The nanobody covers a patch of the pimeloyl-[acyl-carrier protein] methyl ester esterase from Rhodobacterales where a C-terminal helix lies beside an exposed strand edge, forming a hydrophobic surface with a charged rim. All structures and outcomes here are computed, with designs judged by scoring modelled interfaces rather than by measurement.

Target: MPLEDRVGHSTYWETFGHGARPALAIHCSLAHSGAWSGVAGRLADRITLTAFDLPGHGRSGDWSGEGDGLTRATEIAASFVQGRVDLIGHSFGAVVALRLAIAAREAIRTLTLIEPVLFAAAMGDPEWDNHLKETAEFGRAMAEADRNAAAAAFTDLWGTGVDWQKLNEESRREVTARIHLITATHPALFEDSGGILAPGALERLDMPVLLIRGDRSPSIVERIAENIAARLPDVGIATVPGAGHMVPVTHPHETAGLIGVNLDRG

Starting nanobody: QVQLQESGGGLVQPGGSLRLSCAASGDISNFLKMGWYRQSPGKQRELVATILNDGVTLHVYSVKGRFTISRENAKNAWYLQMNSLKPEDTGVYYCHAEISRRRNSWGQGTQVTVSS

Predicted complex (target, then binder):
């Protein structure tokens, strides 16, 4: 039913709301389409929000490991676009949304980027060096094939603020089972394999863009948002007080309100 | 119907400051959002800043760090503090409120001119 082949990949998707404007939302790594339920519920009379599960996530088929994961995710996201859509992305999903908007700019009515993690945008800044230090334990754990330690390190930095040890056992198992997908995003996020930062690419995005971050997220996210915003012709910036990286999950009321402002701009 | 009135515009040199005020004729405590827009010569009206009912703010990047939106529910007013003004900030500034869904109100506008 809401599971079908999209560009050769078994893809689960769901819709929320009944508003006149079609929207597409792309979840962060290690989450799934259900992560949008709080935000979508608060926008239900304004948008009809489609959210799909990225390869290897939720109820979608496993990622084969072949090809570029960002390109794959972008192709699948594009298959959900009919006419013009409001596009929303969180974390890795914001990078997919940026890539899609660059590829199909006339199909994107507004673009909302929540906690974008295009780390390459901060290369050469002090926040880059801090990020390398903050992720050193994750890197060591992955090199030693210690998935539990890697999942714990990742979650403590990027999670909802709940300590790893206080998560229920099923949640910990689900993160651990999928932590290898984080390594698969490295070329896209650290090396800009998708060409998002190429000269002229961001400057052509003439739709209204909104960048949202949590004030408690890692400092590199602020630097990324600033460096991307400096190249965008029509962009707003908002910071959600008290929020870490998982803004749309922990602060859905604030996030929906901000998205609503960006919707009014397009 | 809630009516909105801007004040605080004027002529200022580059680098100067102005504080715009929007006075509402009714209680603003339950407005969904309150904001400031501007219209520069030859351009469309554009958002400058918004404050939502929960207090979260959004500013367009070109004014981030220079302009600050705020509100005072007790006075039924919201403000735009504009520092480090540049010639490109010249335009007519309008306050705006979304009072409830599909119910909006606009002020008549106040001129801000940044010129040496």
């Amino acid at each position: 039913m809401p599971l079908e082949d999209r560009v050769g990949h078994s893809t689960y998707w769901e819709t929320f709301g009944h508003g006149a404007r079609p929207a597409l939302a792309i979840h962060c790594s290690l989450a799934h389409s259900g992560a949008w339920s709080g935000v979508a519920g608060r926008l239900a009379d304004r948008i009809t929000l489609t959210a799909f599960d990225l390869p290897g996530h939720g109820r979608s088929g496993d990622w084969s490991g072949e090809g570029d994961g960002l390109t794959r995710a972008t192709e699948i996201a594009a298959s959900f676009v009919q006419g013009r859509v409001d596009l929303i992305g969180h974390s890795f999903g914001a990078v997919v949304a940026l890539r899609l908007a660059i590829a199909a700019r006339e199909a994107i009515r507004t673009l909302t980027l929540i906690e974008p993690v295009l780390f390459a945008a901060a290369m050469g800044d002090p926040e880059w060096d801090n990020h390398l230090k903050e992720t050193a334990e994750f890197g060591r754990a992955m090199a030693e094939a210690d998935r539990n330690a890697a999942a714990a390190a990742f979650t403590d930095l990027w999670g909802t603020g709940v300590d790893w040890q206080k998560l229920n056992e099923e949640s910990r198992r689900e993160v651990t089972a999928r932590i290898h997908l984080i390594t698969a995003t490295h070329p896209a996020l650290f090396e800009d394999s998708g060409g998002i930062l190429a000269p002229g690419a961001l400057e052509r995005l003439d739709m209204p863009v909104l960048l949202i971050r949590g004030d408690r997220s890692p400092s590199i996210v602020e630097r990324i948002a600033e460096n991307i915003a400096a190249r965008l012709p029509d962009v707003g910036i908002a910071t959600v007080p008290g929020a870490g990286h998982m803004v749309p999950v922990t602060h859905p009321h604030e996030t929906a309100g901000l998205i609503g402002v960006n919707l009014d701009r397009g | 119907q809630v009516q909105l009135q801007e004040s605080g515009g004027g002529l200022v040199q580059p680098g100067g400051s102005l504080r715009l005020s929007c006075a509402a004729s009714g209680d603003i405590s339950n407005f969904l959002k309150m904001g400031w827009y501007r219209q520069s010569p030859g351009k469309q009206r554009e958002l400058v800043a918004t404050i939502l009912n929960d207090g979260v703010t959004l500013h367009v990047y070109s004014v981030k760090g220079r302009f600050t939106i705020s509100r005072e529910n007790a006075k039924n007013a919201w403000y735009l503090q504009m520092n480090s003004l540049k010639p490109e900030d010249t335009g007519v500034y309008y306050c705006h409120a979304e009072i409830s869904r599909r119910r909006n109100s606009w002020g008549q506008g106040t001129q801000v001119t940044v010129s040496s």

Numbering is sequential along each chain, not by an antibody scheme. At the start, the binder's CDR2 lies across the target's helix at L258 and V261, while framework Y61 and K64 reach the target's V235 and E226. Binder K33 and R101 form salt bridges with target D264 and D45. Every edit is made to the binder, on the running best.

## Candidate 1

T57->A with H59->D, both in CDR2, is computed to be strongly unfavorable. Position 57 only grazes the target before and after, and D59 keeps the backbone hydrogen bond to target I237. The contacts do little to explain the drop.

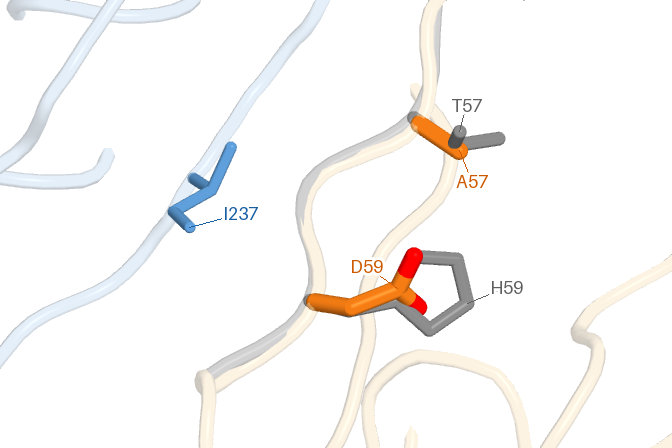
T57->A and H59->D near target I237, with old side chains gray, new ones orange and target residues blue. Here and below, any dashes link polar atoms that lie close in one sampled model; the text counts only contacts that most of the models share.

## Candidate 2

T50->Y and T57->E, also in CDR2, give a candidate that is inferior by the score. Y50 rests on target V261 as threonine did, and binder K33 joins it there, while E57 remains peripheral. The added bulk or charge may be the cost.

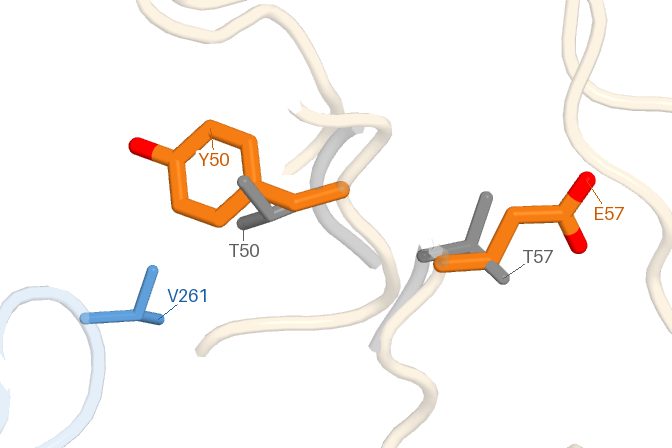
T50->Y and T57->E, with target V261.

## Candidate 3

D54->S, V56->F and L58->P together are predicted to be severely damaging. The binder can no longer be placed reliably. V56 and L58 had both covered target L258, and proline could distort the CDR2 strand, though no edit is isolated.

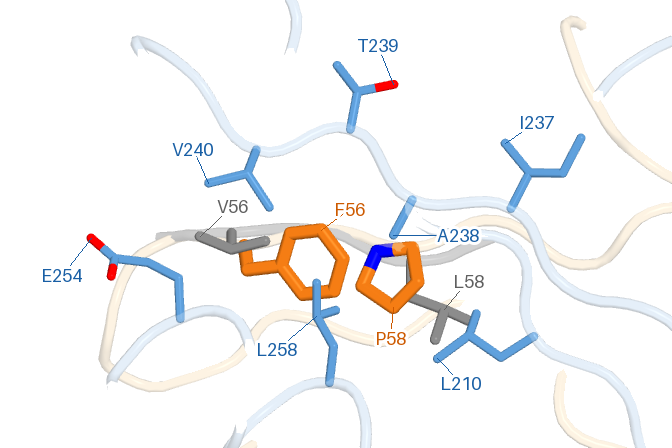
V56->F and L58->P laid onto the earlier pose, with target L210, A238, E254 and L258.

## Candidate 4

H59->L with R101->K in CDR3 is predicted to be tolerated, with essentially no change. Lysine keeps the salt bridge to target D45, and leucine keeps the bond to target I237, which needs only backbone atoms. The starting design remains the running best.

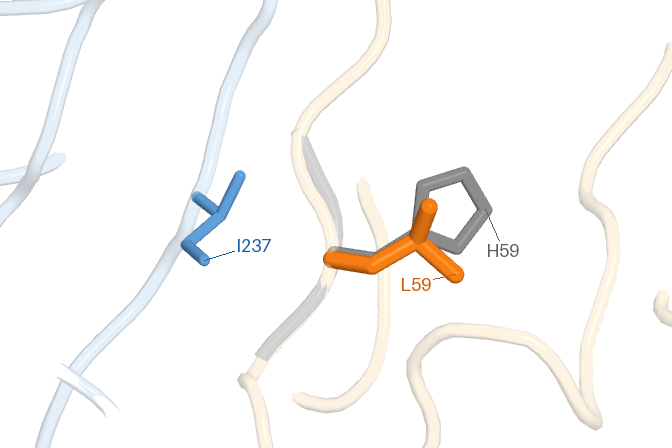
H59->L beside target I237.

## Candidate 5

Pairing V56->Q with H59->Y is computed to be unfavorable. Q56 still lies against target E254 and L258, adding a hydrogen bond to the E254 backbone, and Y59 holds I237. However, a polar group now adjoins a hydrophobic surface, and binder R101 approaches the like-charged target R46; either might offset the new bond.

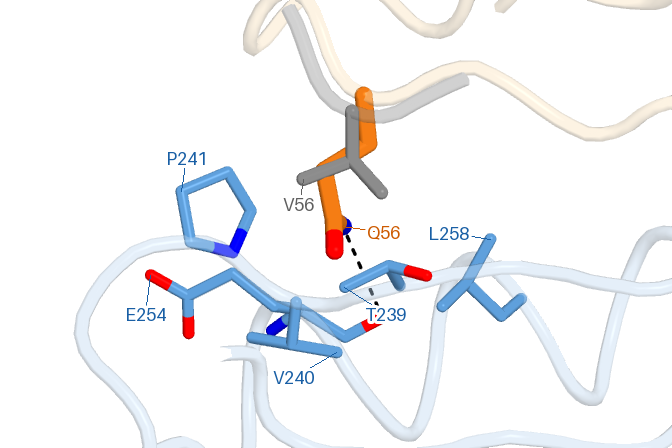
V56->Q, with target P241, E254 and L258.

## Candidate 6

With T57->R and L58->I, the candidate is far inferior by the score. No dependable pose emerges. L58 had nestled among target L210, A238, L258 and V261, where isoleucine's branch near the backbone may fit poorly, but the long arginine could also contribute.

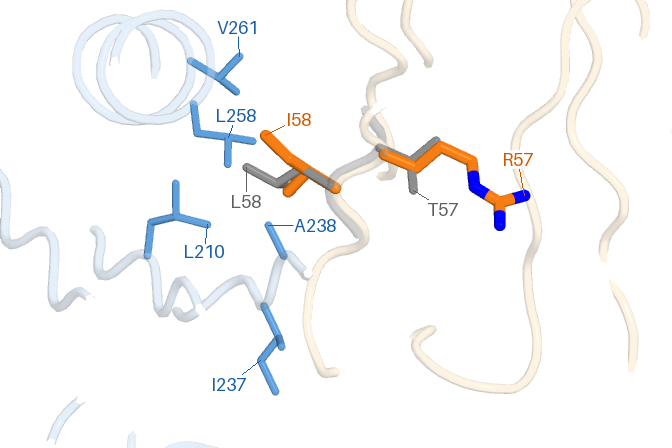
T57->R and L58->I, with target L210, A238, L258 and V261.

## Candidate 7

L52->M in CDR2 plus R101->H is predicted to be very damaging. The placement becomes uncertain, so new contacts cannot be read. Leucine had covered target G257, L258 and V261, and mostly neutral histidine is a doubtful substitute for arginine opposite target D45.

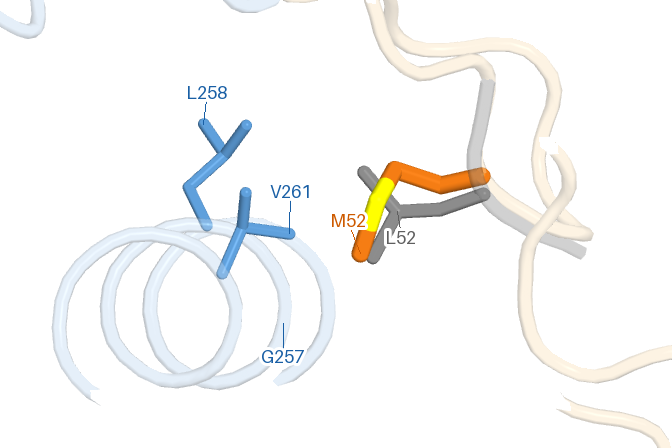
L52->M beside target G257, L258 and V261.

## Candidate 8

T50->R and H59->S are computed to be highly unfavorable. Again the model finds no convincing pose. Arginine puts a long, charged chain where threonine met target V261, a plausible mismatch, although the serine's share is unknown.

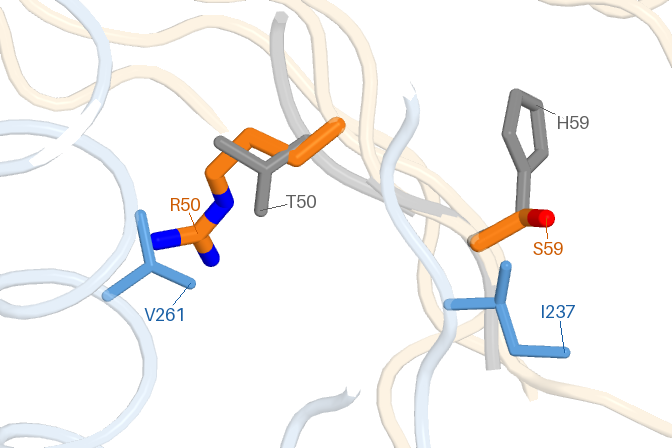
T50->R and H59->S, with target I237 and V261.

## Candidate 9

K33->R in CDR1 with L52->G is predicted to be advantageous. R33 trades the salt bridge with target D264 for packing on V261, while G52 gives up leucine's hold on the helix, and binder D54 settles against target E254. Arginine may partly cover the vacated surface, but the contacts do not clearly explain the gain. This becomes the running best.

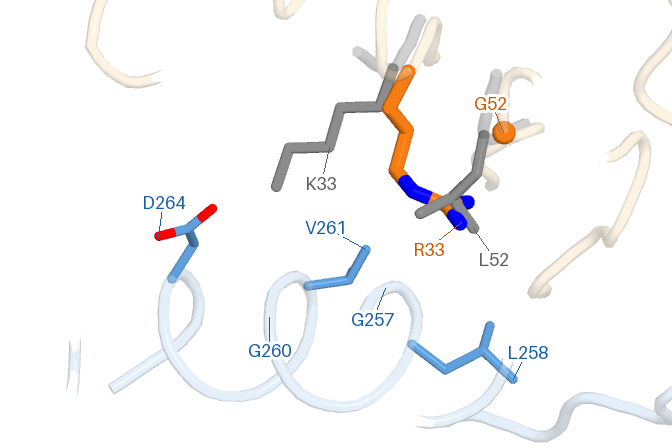
K33->R and L52->G, with target G257, L258, V261 and D264.

## Candidate 10

The score rates L58->I with H59->N as far inferior. I58 keeps target L210, L258 and V261 but loses A238, while N59 preserves the backbone bond to I237. A poorer fit at 58 is plausible, though asparagine may share the cost.

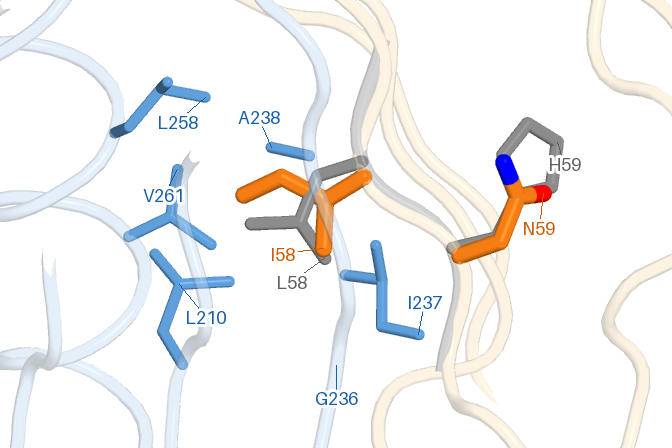
L58->I and H59->N, with target L210, I237, A238 and V261.

## Candidate 11

N53->R and D54->N in CDR2 are computed to be neutral. N54 replaces an acid facing target E254 with a hydrogen bond to it, and R53 loses a faint touch on target H253. The better charge match brings no net gain, and neither edit is kept.

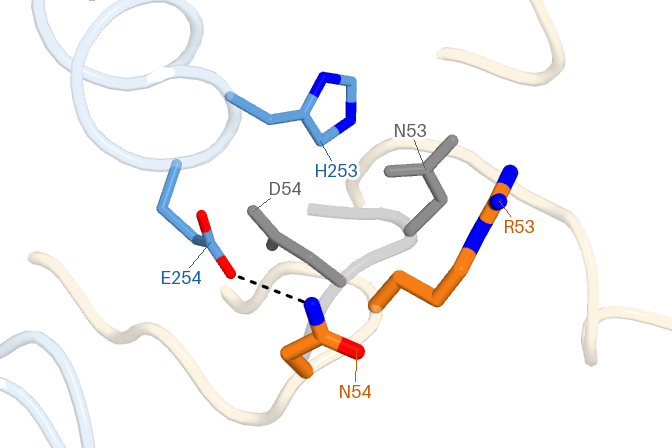
N53->R and D54->N, with target H253 and E254.

## Candidate 12

Combining V56->F, T57->G and R101->L is predicted to be heavily damaging. The binder shifts to a different pose: F56 merely brushes target R99, G57 makes no lasting contact, and L101 lies on target E203 and R204. Leucine cannot pair with target D45, which may help release the original pose.

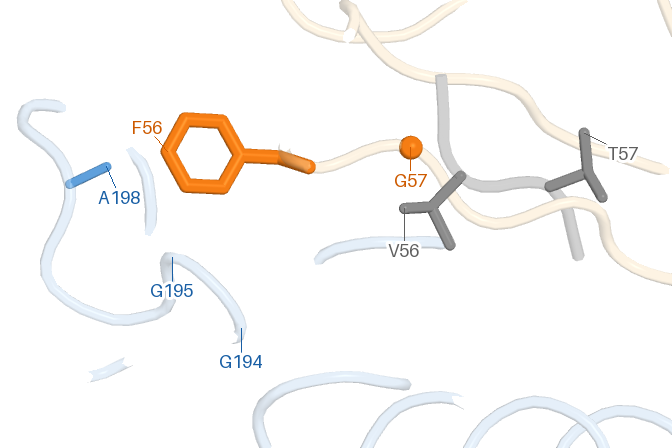
V56->F and T57->G, with the old binder laid onto the new pose near target G194, G195 and A198.

## Candidate 13

V56->W with R101->H is inferior by the score. Tryptophan extends valine's contacts to target G257 and V261, and binder R33 and T57 gain bonds to target D264 and T239. H101, however, offers target D45 only a hydrogen bond. The lost salt bridge or the ring's bulk may outweigh the additions.

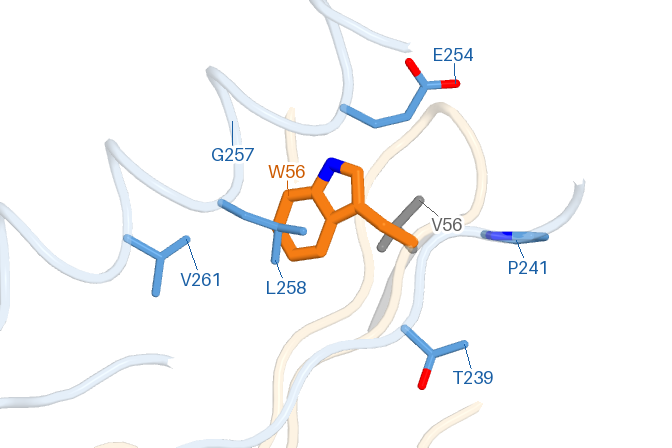
V56->W, with target E254, G257, L258 and V261.

## Candidate 14

D54->S with L58->M is computed to be favorable. Serine removes the negative charge beside target E254. Methionine keeps target L210 and A238 but exchanges L258 and V261 for G236 and R265, suggesting that a flexible, unbranched chain suits this groove. Neutralizing 54 gave no net gain in candidate 11, which points tentatively to methionine. Both edits enter the running best.

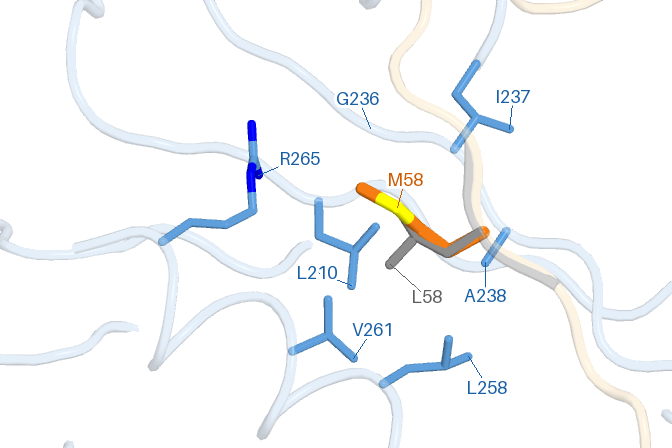
L58->M, with target L210, G236, A238 and R265.

## Candidate 15

S54->I, T57->P and R101->K are predicted to be sharply damaging. I54 leans on target H253, P57 only skims A238, and K101 keeps the D45 salt bridge but loses arginine's packing there and on R46. Since lysine was tolerated in candidate 4, proline's backbone constraint or the bulk at 54 seems more suspect.

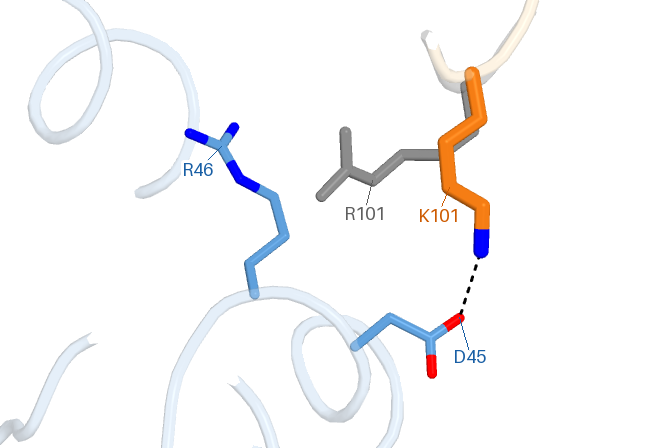
R101->K, with target D45 and R46.

## Candidate 16

F31->W in CDR1, G52->L and N53->R make a candidate that is superior by the score. The restored leucine covers target G257 and L258, and binder T50 regains V261. Neither W31 nor R53 makes steady contact, and N53's hydrogen bond to target H253 is lost. Renewed hydrophobic packing is the likeliest reason, though it is not isolated. All three edits carry forward.

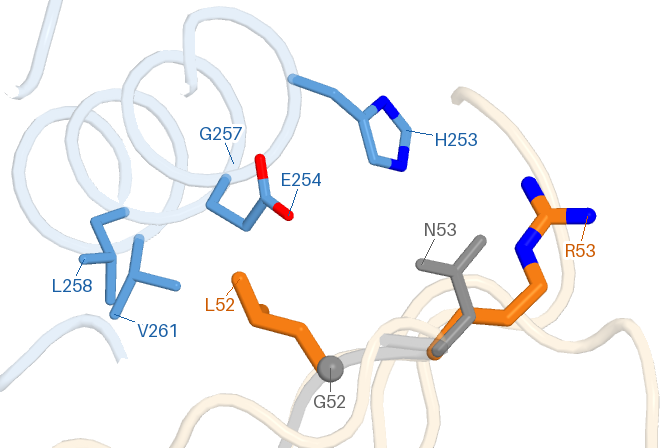
G52->L and N53->R, with target H253, G257 and L258.

## Candidate 17

S54->Y with M58->I is computed to be unfavorable. Y54 rests on target H253, while I58 swaps A238 and R265 for L258 and V261. Binder R101 also loses its bond to the backbone of target D45. Every candidate with isoleucine at 58 falls behind, although always alongside another edit.

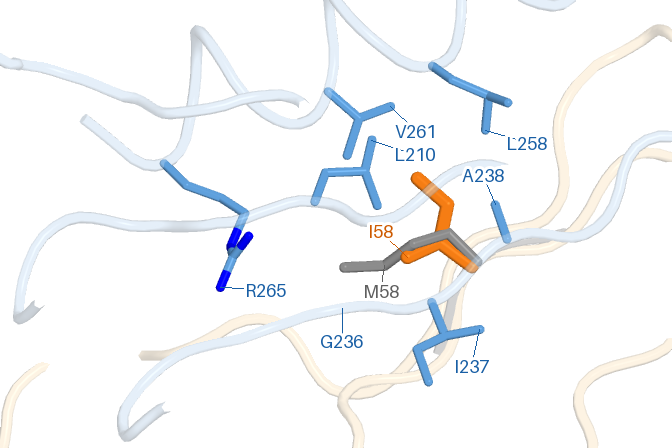
M58->I, with target L210, A238, L258, V261 and R265.

## What this target wants

The best design overall is candidate 16, far superior to the start by the score and with a confidently modelled interface. It carries F31->W, K33->R, N53->R, D54->S and L58->M, with leucine back at 52.

Final nanobody: QVQLQESGGGLVQPGGSLRLSCAASGDISNWLRMGWYRQSPGKQRELVATILRSGVTMHVYSVKGRFTISRENAKNAWYLQMNSLKPEDTGVYYCHAEISRRRNSWGQGTQVTVSS

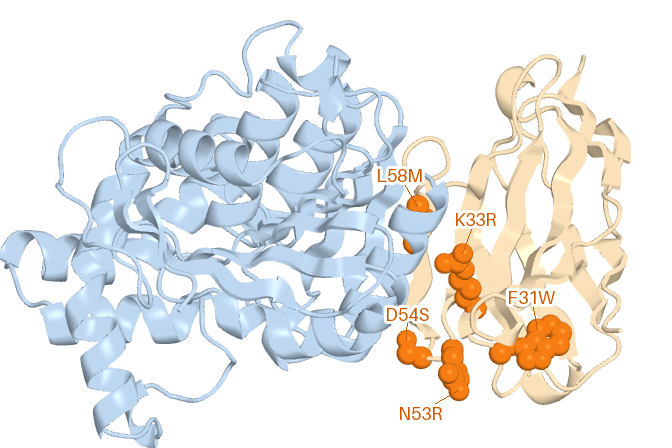
The final complex, with the target pale blue, the binder pale orange and side chains that differ from the start as orange spheres.

The predictions favor modestly sized, uncharged side chains over the target's helix: binder T50 on V261, L52 on G257 and L258, and V56 on E254 and L258. At 58 they favor methionine, reaching target L210, A238 and R265. Binder H59 and Y61 hold the target's strand edge through backbone bonds, though of the replacements at 59 only leucine appears in a tolerated candidate.

At the rim, the favored design sets positive charges against target acids: R33 with D264, K64 with E226 and R101 with D45. Y61 and K64 are never varied, so their importance is inferred from contacts alone. Position 54 does best with a small, neutral residue.

The predictions argue against proline in CDR2, isoleucine at 58, large side chains at 50, 54 or 56, replacing T57, and losing the positive charge at 101. Each warning rests on combined edits, and extra contacts alone do not ensure better predicted binding.